Designing a minibinder against a Methyloglobulus DUF2829 protein

A tryptophan in a loop stands out at this binding site on a DUF2829 domain-containing protein from Methyloglobulus, where it shares the surface with leucines and acidic side chains. Every structure and binding outcome described here was computed rather than measured.

Target sequence: MNKSWSDSLKEATRQALQDCWPLSEDGCLHMKNGNGSFGTMRSGDLLDEKWLIKDKKTGAEYLYTSIDELIASGWAVD

Starting minibinder, 83 residues: NKLHRLIRKMKQLYKELKARVEKRAKGIKSKEKKIAIVLELGEKLFERFKKENAKDLTPSDFKDVLFKYKIIINVLIEQIRAQ

Predicted structure:
């Protein structure tokens, strides 16, 4: 990872993923990466505990096996 | 935090609703009948949620909880339409 997020932000991220909240009006959880990328997670995927992030710019999809893996890859709630 | 507890309970509502819909819709082929089951059971479970949490539901919390409920319903309907 280029830079690691604070423990406070990592915990806020874990809580948001576990609670599927907060969601924007489009029904997505908005995410940022320490590498400068931005992504979204769909509410249906979150509710089914499918940790899938879609890059906002490229549309690339990243599927993680756990919340820990997702956070370790540099993602945090935006 | 009260809102976090309410939102977490809404995730449990999703899980319960999904399980009840799957059980009730077993053997049903019609997507419209399955969607009607989602709406019927969803309304019953959300009314139960509102009654059980009435003392904790401020108008602001209710707005957020209602939004989450509508998301849950739409998610289940979309899953049925994708079958």
């Amino acid at each position: 990872m280029n830079k690691s997020w604070s423990d406070s932000l990592k915990e806020a991220t874990r809580q948001a993923l576990q609670d599927c909240w907060p969601l924007s009006e489009d029904g997505c959880l908005h995410m940022k990466n320490g590498n400068g990328s931005f992504g979204t997670m769909r509410s249906g995927d979150l509710l089914d505990e499918k940790w899938l992030i879609k890059d906002k710019k490229t549309g690339a999809e990243y599927l993680y096996t756990s919340i820990d893996e997702l956070i370790a890859s540099g993602w945090a709630v935006d | 935090n009260k809102l976090h507890r309410l939102i977490r309970k809404m995730k449990q509502l999703y899980k319960e609703l999904k399980a009840r819909v799957e059980k009730r819709a077993k053997g049903i082929k019609s997507k419209e009948k399955k969607i009607a089951i989602v709406l019927e059971l969803g309304e019953k479970l959300f009314e139960r949620f509102k009654k059980e949490n009435a003392k904790d539901l401020t108008p602001s919390d209710f707005k957020d909880v209602l939004f989450k409920y509508k998301i849950i319903i739409n998610v289940l309907i979309e899953q049925i339409r994708a079958q």

The binder met the target with helix 1, which included positions 4 to 18, and helix 3, which included positions 64 to 79. Each design was made from the best one so far, called the parent.

The first design combined H4K, Y14E and K15I. H4 had touched the target's Q15 and D19, Y14 its L47 and D48, and K15 its E49. Predicted affinity was far lower. No reliable binding pose emerged, and the blame could not be divided among the substitutions.

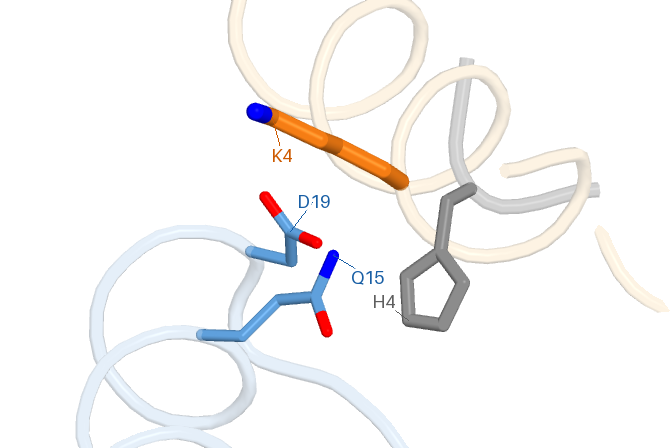
H4K laid onto the parent's pose, with the old side chain gray, the new one orange and target Q15 and D19 blue. Each close-up shows one of several predicted models, with close polar atoms joined by dashes; the text counts only contacts that most of the models share.

F67D replaced a ring that lay against target W21, L23 and E25. It was predicted to impair binding. The aspartate made no lasting contact, probably because a short, charged group suited this largely hydrophobic patch poorly.

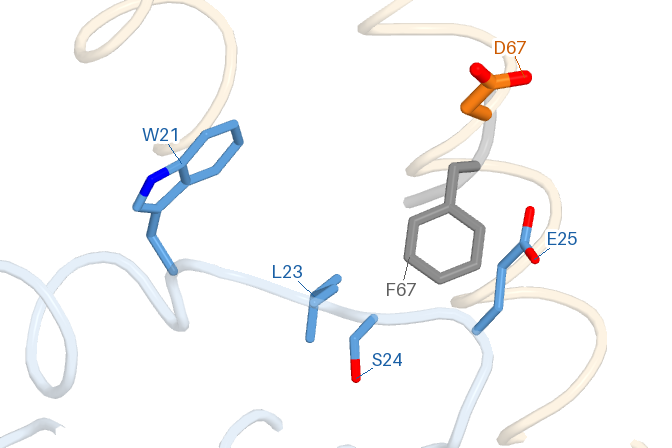
F67D beside target W21, L23, S24 and E25.

D64Y enlarged another neighbor of target W21, and the design was predicted to bind more weakly. Tyrosine still rested on the tryptophan, so the contacts left the loss unexplained.

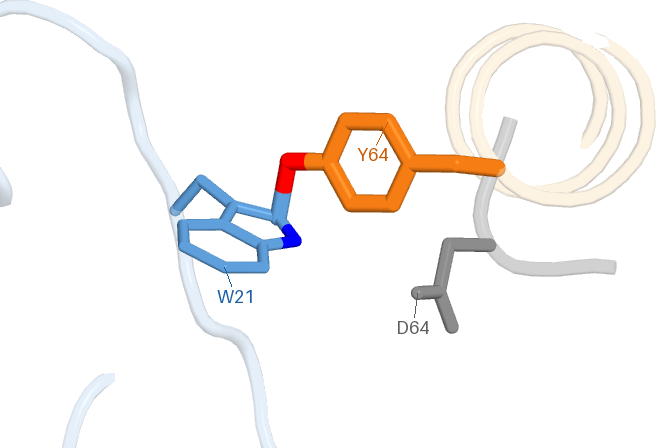
D64Y beside target W21.

Next came N1S, H4M and Q79K. N1, in a loop, had no stable partner, H4 touched target Q15 and D19, and Q79 hydrogen-bonded to target D48. Predicted affinity was higher, and this design became the parent. S1 stayed free, M4 lay against target D19 and W21, and K79 formed a salt bridge with D48. Either the extra cover on the tryptophan or the charge pair may have helped.

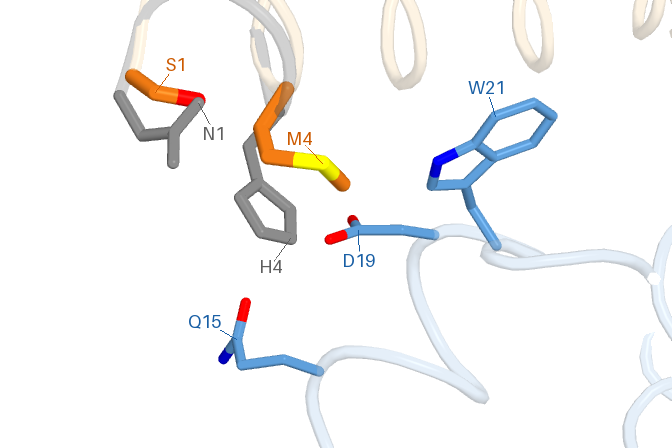
H4M and N1S, with target Q15, D19 and W21.

I7F put a ring where isoleucine had leaned on target W21. The substitution was predicted to impair binding. F7 only grazed target D19, and binder D64 also lost touch with the tryptophan, suggesting that the ring fitted this space badly.

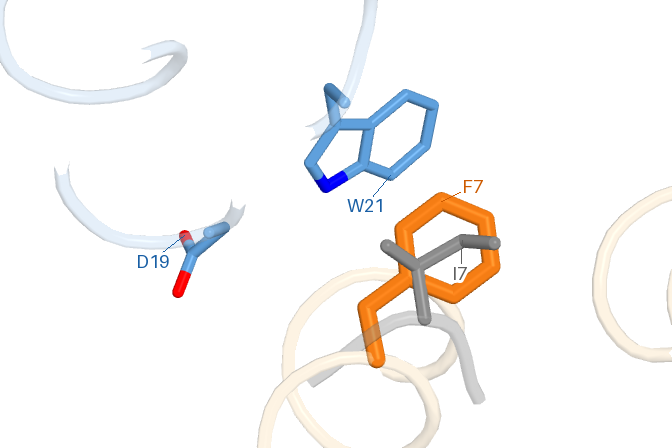
I7F near target D19 and W21.

I7V, Y14M and F67N were tried together. I7 had touched target W21, Y14 target L47 and D48, and F67 target W21 and L23. This design was predicted to bind far more weakly and had no dependable pose. Losing aromatic rings on both helices may have removed too much packing.

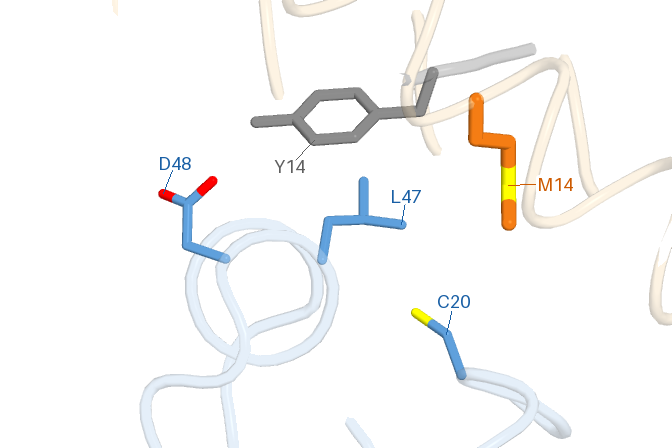
Y14M with target C20, L47 and D48.

I71Q changed a residue that lightly brushed target L23, G27 and S43. Predicted affinity was lower. Glutamine kept the same faint contacts, which explained little, although partly burying a polar amide can be costly.

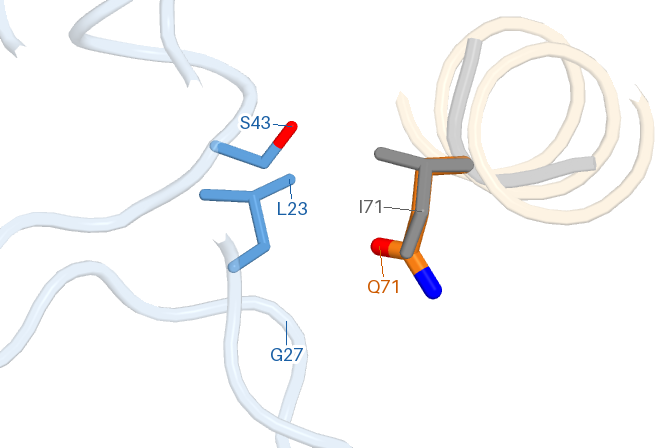
I71Q near target L23, G27 and S43.

Another design joined I7M, K18R and I72Y, at positions that respectively touched target W21, paired with D48 and skimmed L47. Together they were predicted to impair binding severely. M7 and R18 kept their partners and Y72 settled against target L47, but binder M4 left the tryptophan and Y14 lost its hydrogen bond to target D48. The added bulk may have shifted the interface.

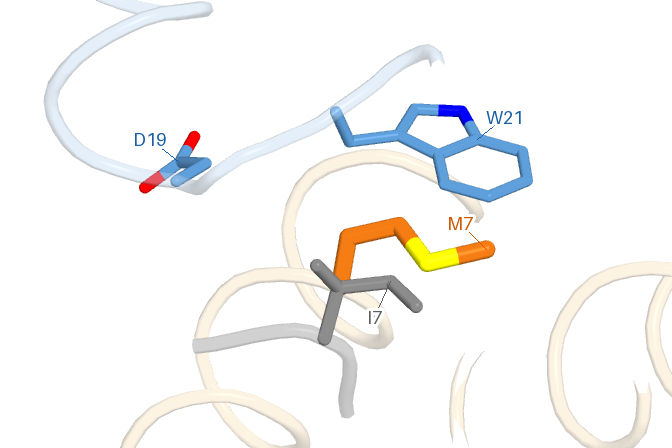
I7M near target D19 and W21.

F67I exchanged the ring on target W21 and L23 for a branched hydrophobic side chain. Predicted affinity fell. Like aspartate before it, isoleucine held no stable contact, implying that this position needed the ring's reach or flat face as well as hydrophobicity.

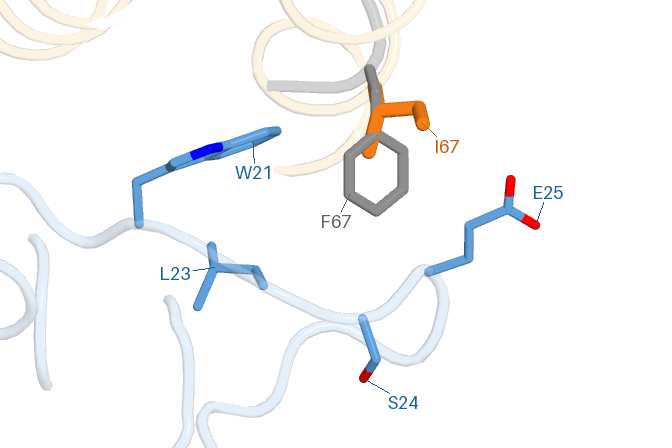
F67I beside target W21, L23, S24 and E25.

D64Y returned alongside K68M and K79N. D64 and K68 had touched target W21, K68 also hydrogen-bonded to the target's D19 backbone, and K79 paired with its D48. The combination was predicted to bind much more weakly. Y64 gained a hydrogen bond to the backbone of target L23, but M68 and N79 disengaged and binder F67 slipped off the tryptophan. Those losses probably outweighed the gain.

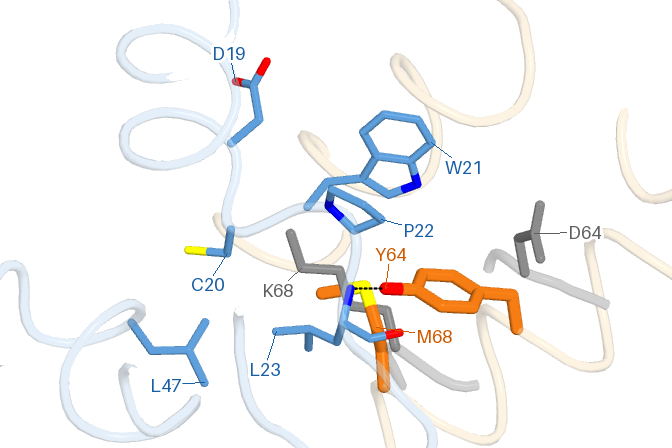
D64Y and K68M with target D19 through L23 and L47.

K11R altered a lysine that hydrogen-bonded to the target's Q18 backbone, touched C20 and formed a salt bridge with E49. It was predicted to impair binding. Arginine kept those polar links and reached target L46 and L47, but no longer lay against C20. Its broader tip perhaps fitted less well despite carrying the same charge.

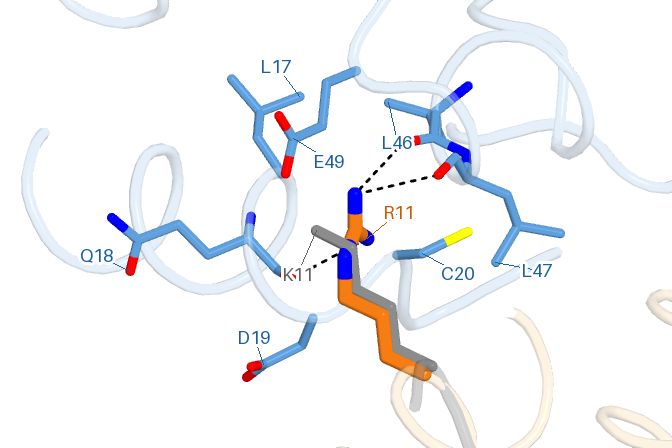
K11R among target Q18, C20, L46, L47 and E49.

K18L, F67H and I72V followed. K18 had paired with target D48, F67 covered target W21 and L23, and I72 grazed target L47. Predicted affinity was much lower, and without a trustworthy pose the cause could not be traced.

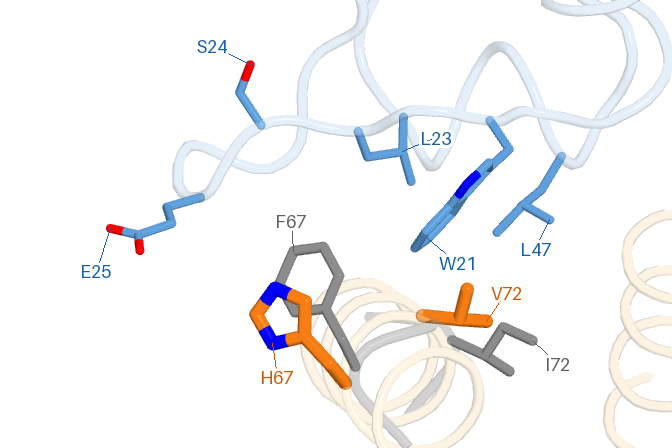
F67H and I72V laid onto the parent's pose, with target W21, L23 and L47.

D64N removed the charge from a side chain resting on target W21. Predicted affinity was essentially unchanged, and the parent was kept. Asparagine held the same contact, which, set beside the tyrosine result, suggested that size mattered more than charge here.

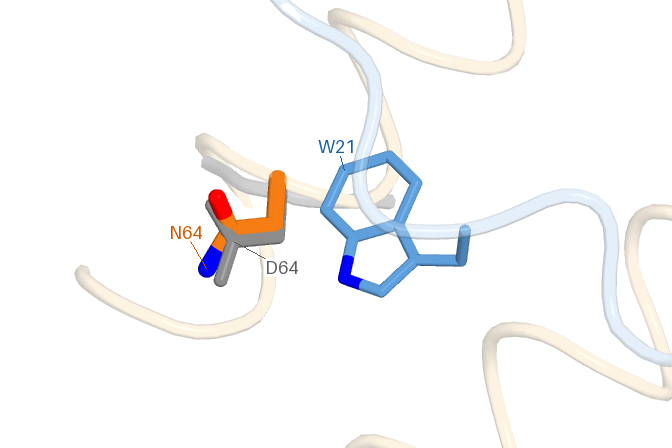
D64N beside target W21.

K68F replaced the lysine that lay along target W21 and hydrogen-bonded to the D19 backbone. This substitution was predicted to improve binding, and it was carried forward in the new parent. Phenylalanine gave up the hydrogen bond but nestled against target W21, L23 and L47. A ring spanning these hydrophobic residues probably suited them better than a charged chain.

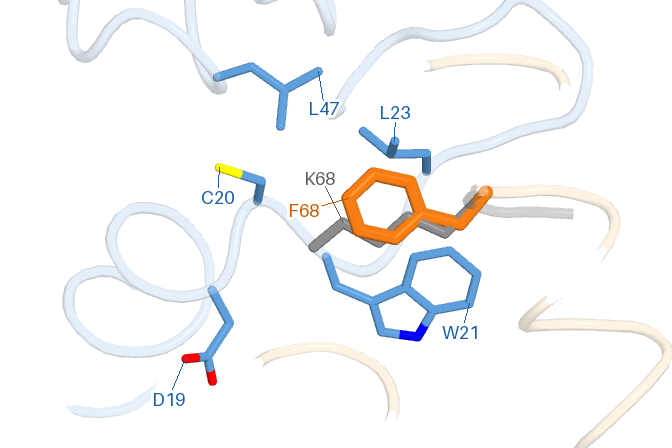
K68F among target D19, C20, W21, L23 and L47.

F68L then shrank the side chain bridging target W21, L23 and L47. The design was predicted to bind more weakly. Leucine only brushed W21 and L23 and lost L47, apparently too small to fill the space.

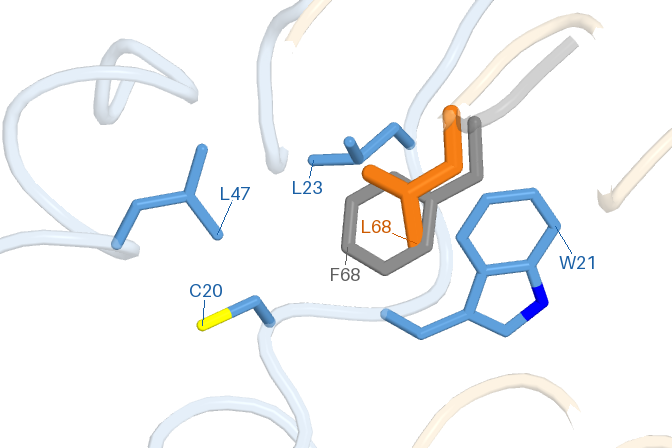
F68L among target C20, W21, L23 and L47.

R8K, Y14E and K15R all fell on helix 1. R8 had formed a salt bridge with target D19, Y14 touched target L47 and hydrogen-bonded to D48, and K15 just reached target E49. Predicted affinity dropped sharply. K8 and E14 kept their packing but lost those polar bonds, R15 found no steady partner, and binder K11 lost its salt bridge. Repulsion between the new glutamate and the acidic target surface may have contributed.

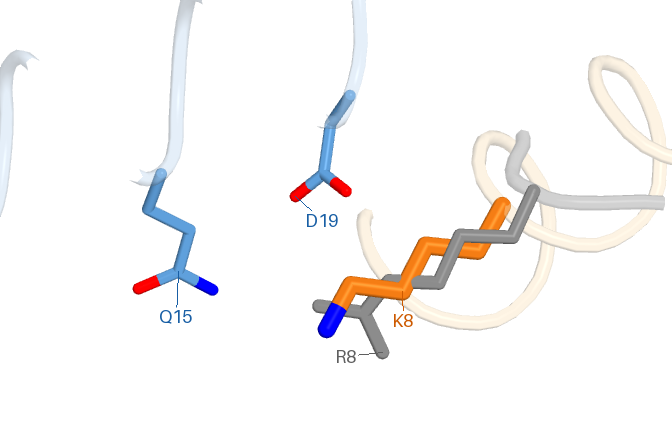
R8K near target Q15 and D19.

K11Y, D64Y and F67Y introduced tyrosines where K11 had engaged target Q18, C20 and E49, D64 target W21, and F67 target W21, L23 and E25. They were predicted to impair binding. Y64 and Y67 stayed on the tryptophan, and new hydrogen bonds reached the target backbone, from Y11 to L46 and L47 and from Y67 to S24. The lost salt bridge at position 11 may have mattered, as may D64Y, already unfavorable alone.

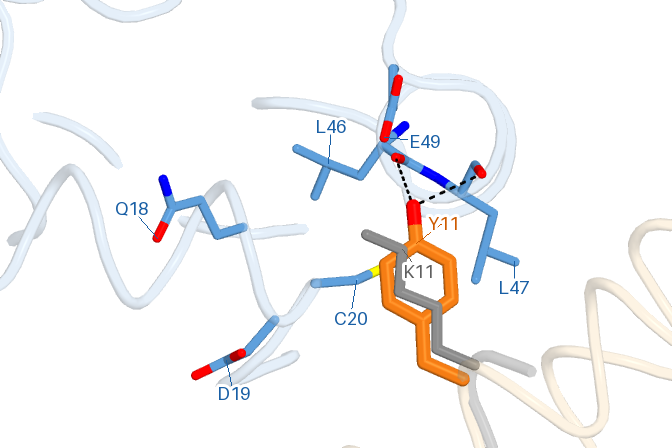
K11Y among target Q18, D19, C20, L46, L47 and E49.

I7V, on its own, trimmed a methyl group from a residue touching target W21. The design was predicted to bind about as tightly as the parent, which was retained. Valine still reached the tryptophan, so the extra carbon seemed dispensable.

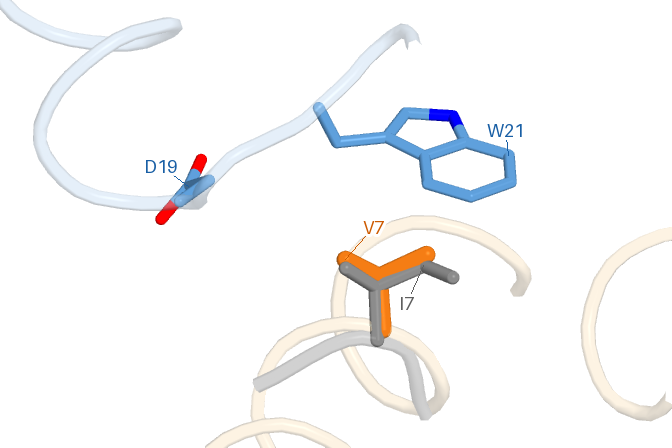
I7V near target D19 and W21.

The best design overall carried N1S, H4M, K68F and Q79K. It had a confidently modelled interface and was predicted to bind far more tightly than the starting binder.

Final sequence: SKLMRLIRKMKQLYKELKARVEKRAKGIKSKEKKIAIVLELGEKLFERFKKENAKDLTPSDFKDVLFFYKIIINVLIEKIRAQ

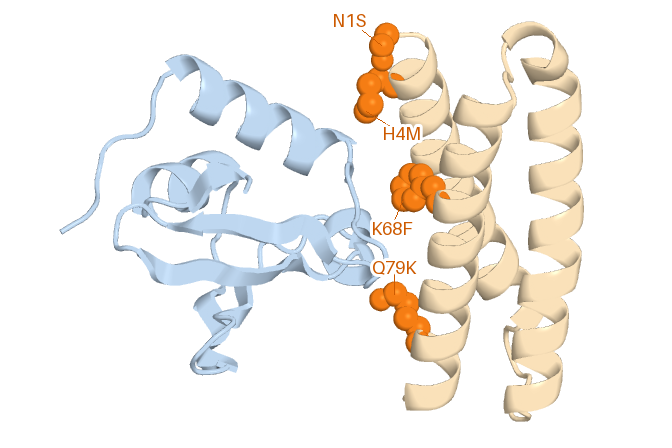
The final complex, with the target pale blue, the binder pale orange and side chains that differ from the start as orange spheres.

The predictions favored a binder that surrounded target W21 with well-fitted hydrophobic side chains. Phenylalanine did best at binder positions 67 and 68, where both rings also reached target L23 and the latter extended to L47. Around them, the models preferred isoleucine or valine at 7, a compact aspartate or asparagine at 64, and isoleucine over glutamine at 71. Methionine at 4 added to this cover, though it was never tested alone.

For the target's acidic residues, the favored design offered R8 to D19, K11 to E49, and K18, K79 and the Y14 hydroxyl to D48. Of these binder positions only 11 was varied in isolation, and there lysine outperformed arginine. The predictions argued against bulky rings at 7 or 64, smaller side chains in place of the rings at 67 or 68, and combinations that stripped away these polar partners, even when new contacts appeared elsewhere.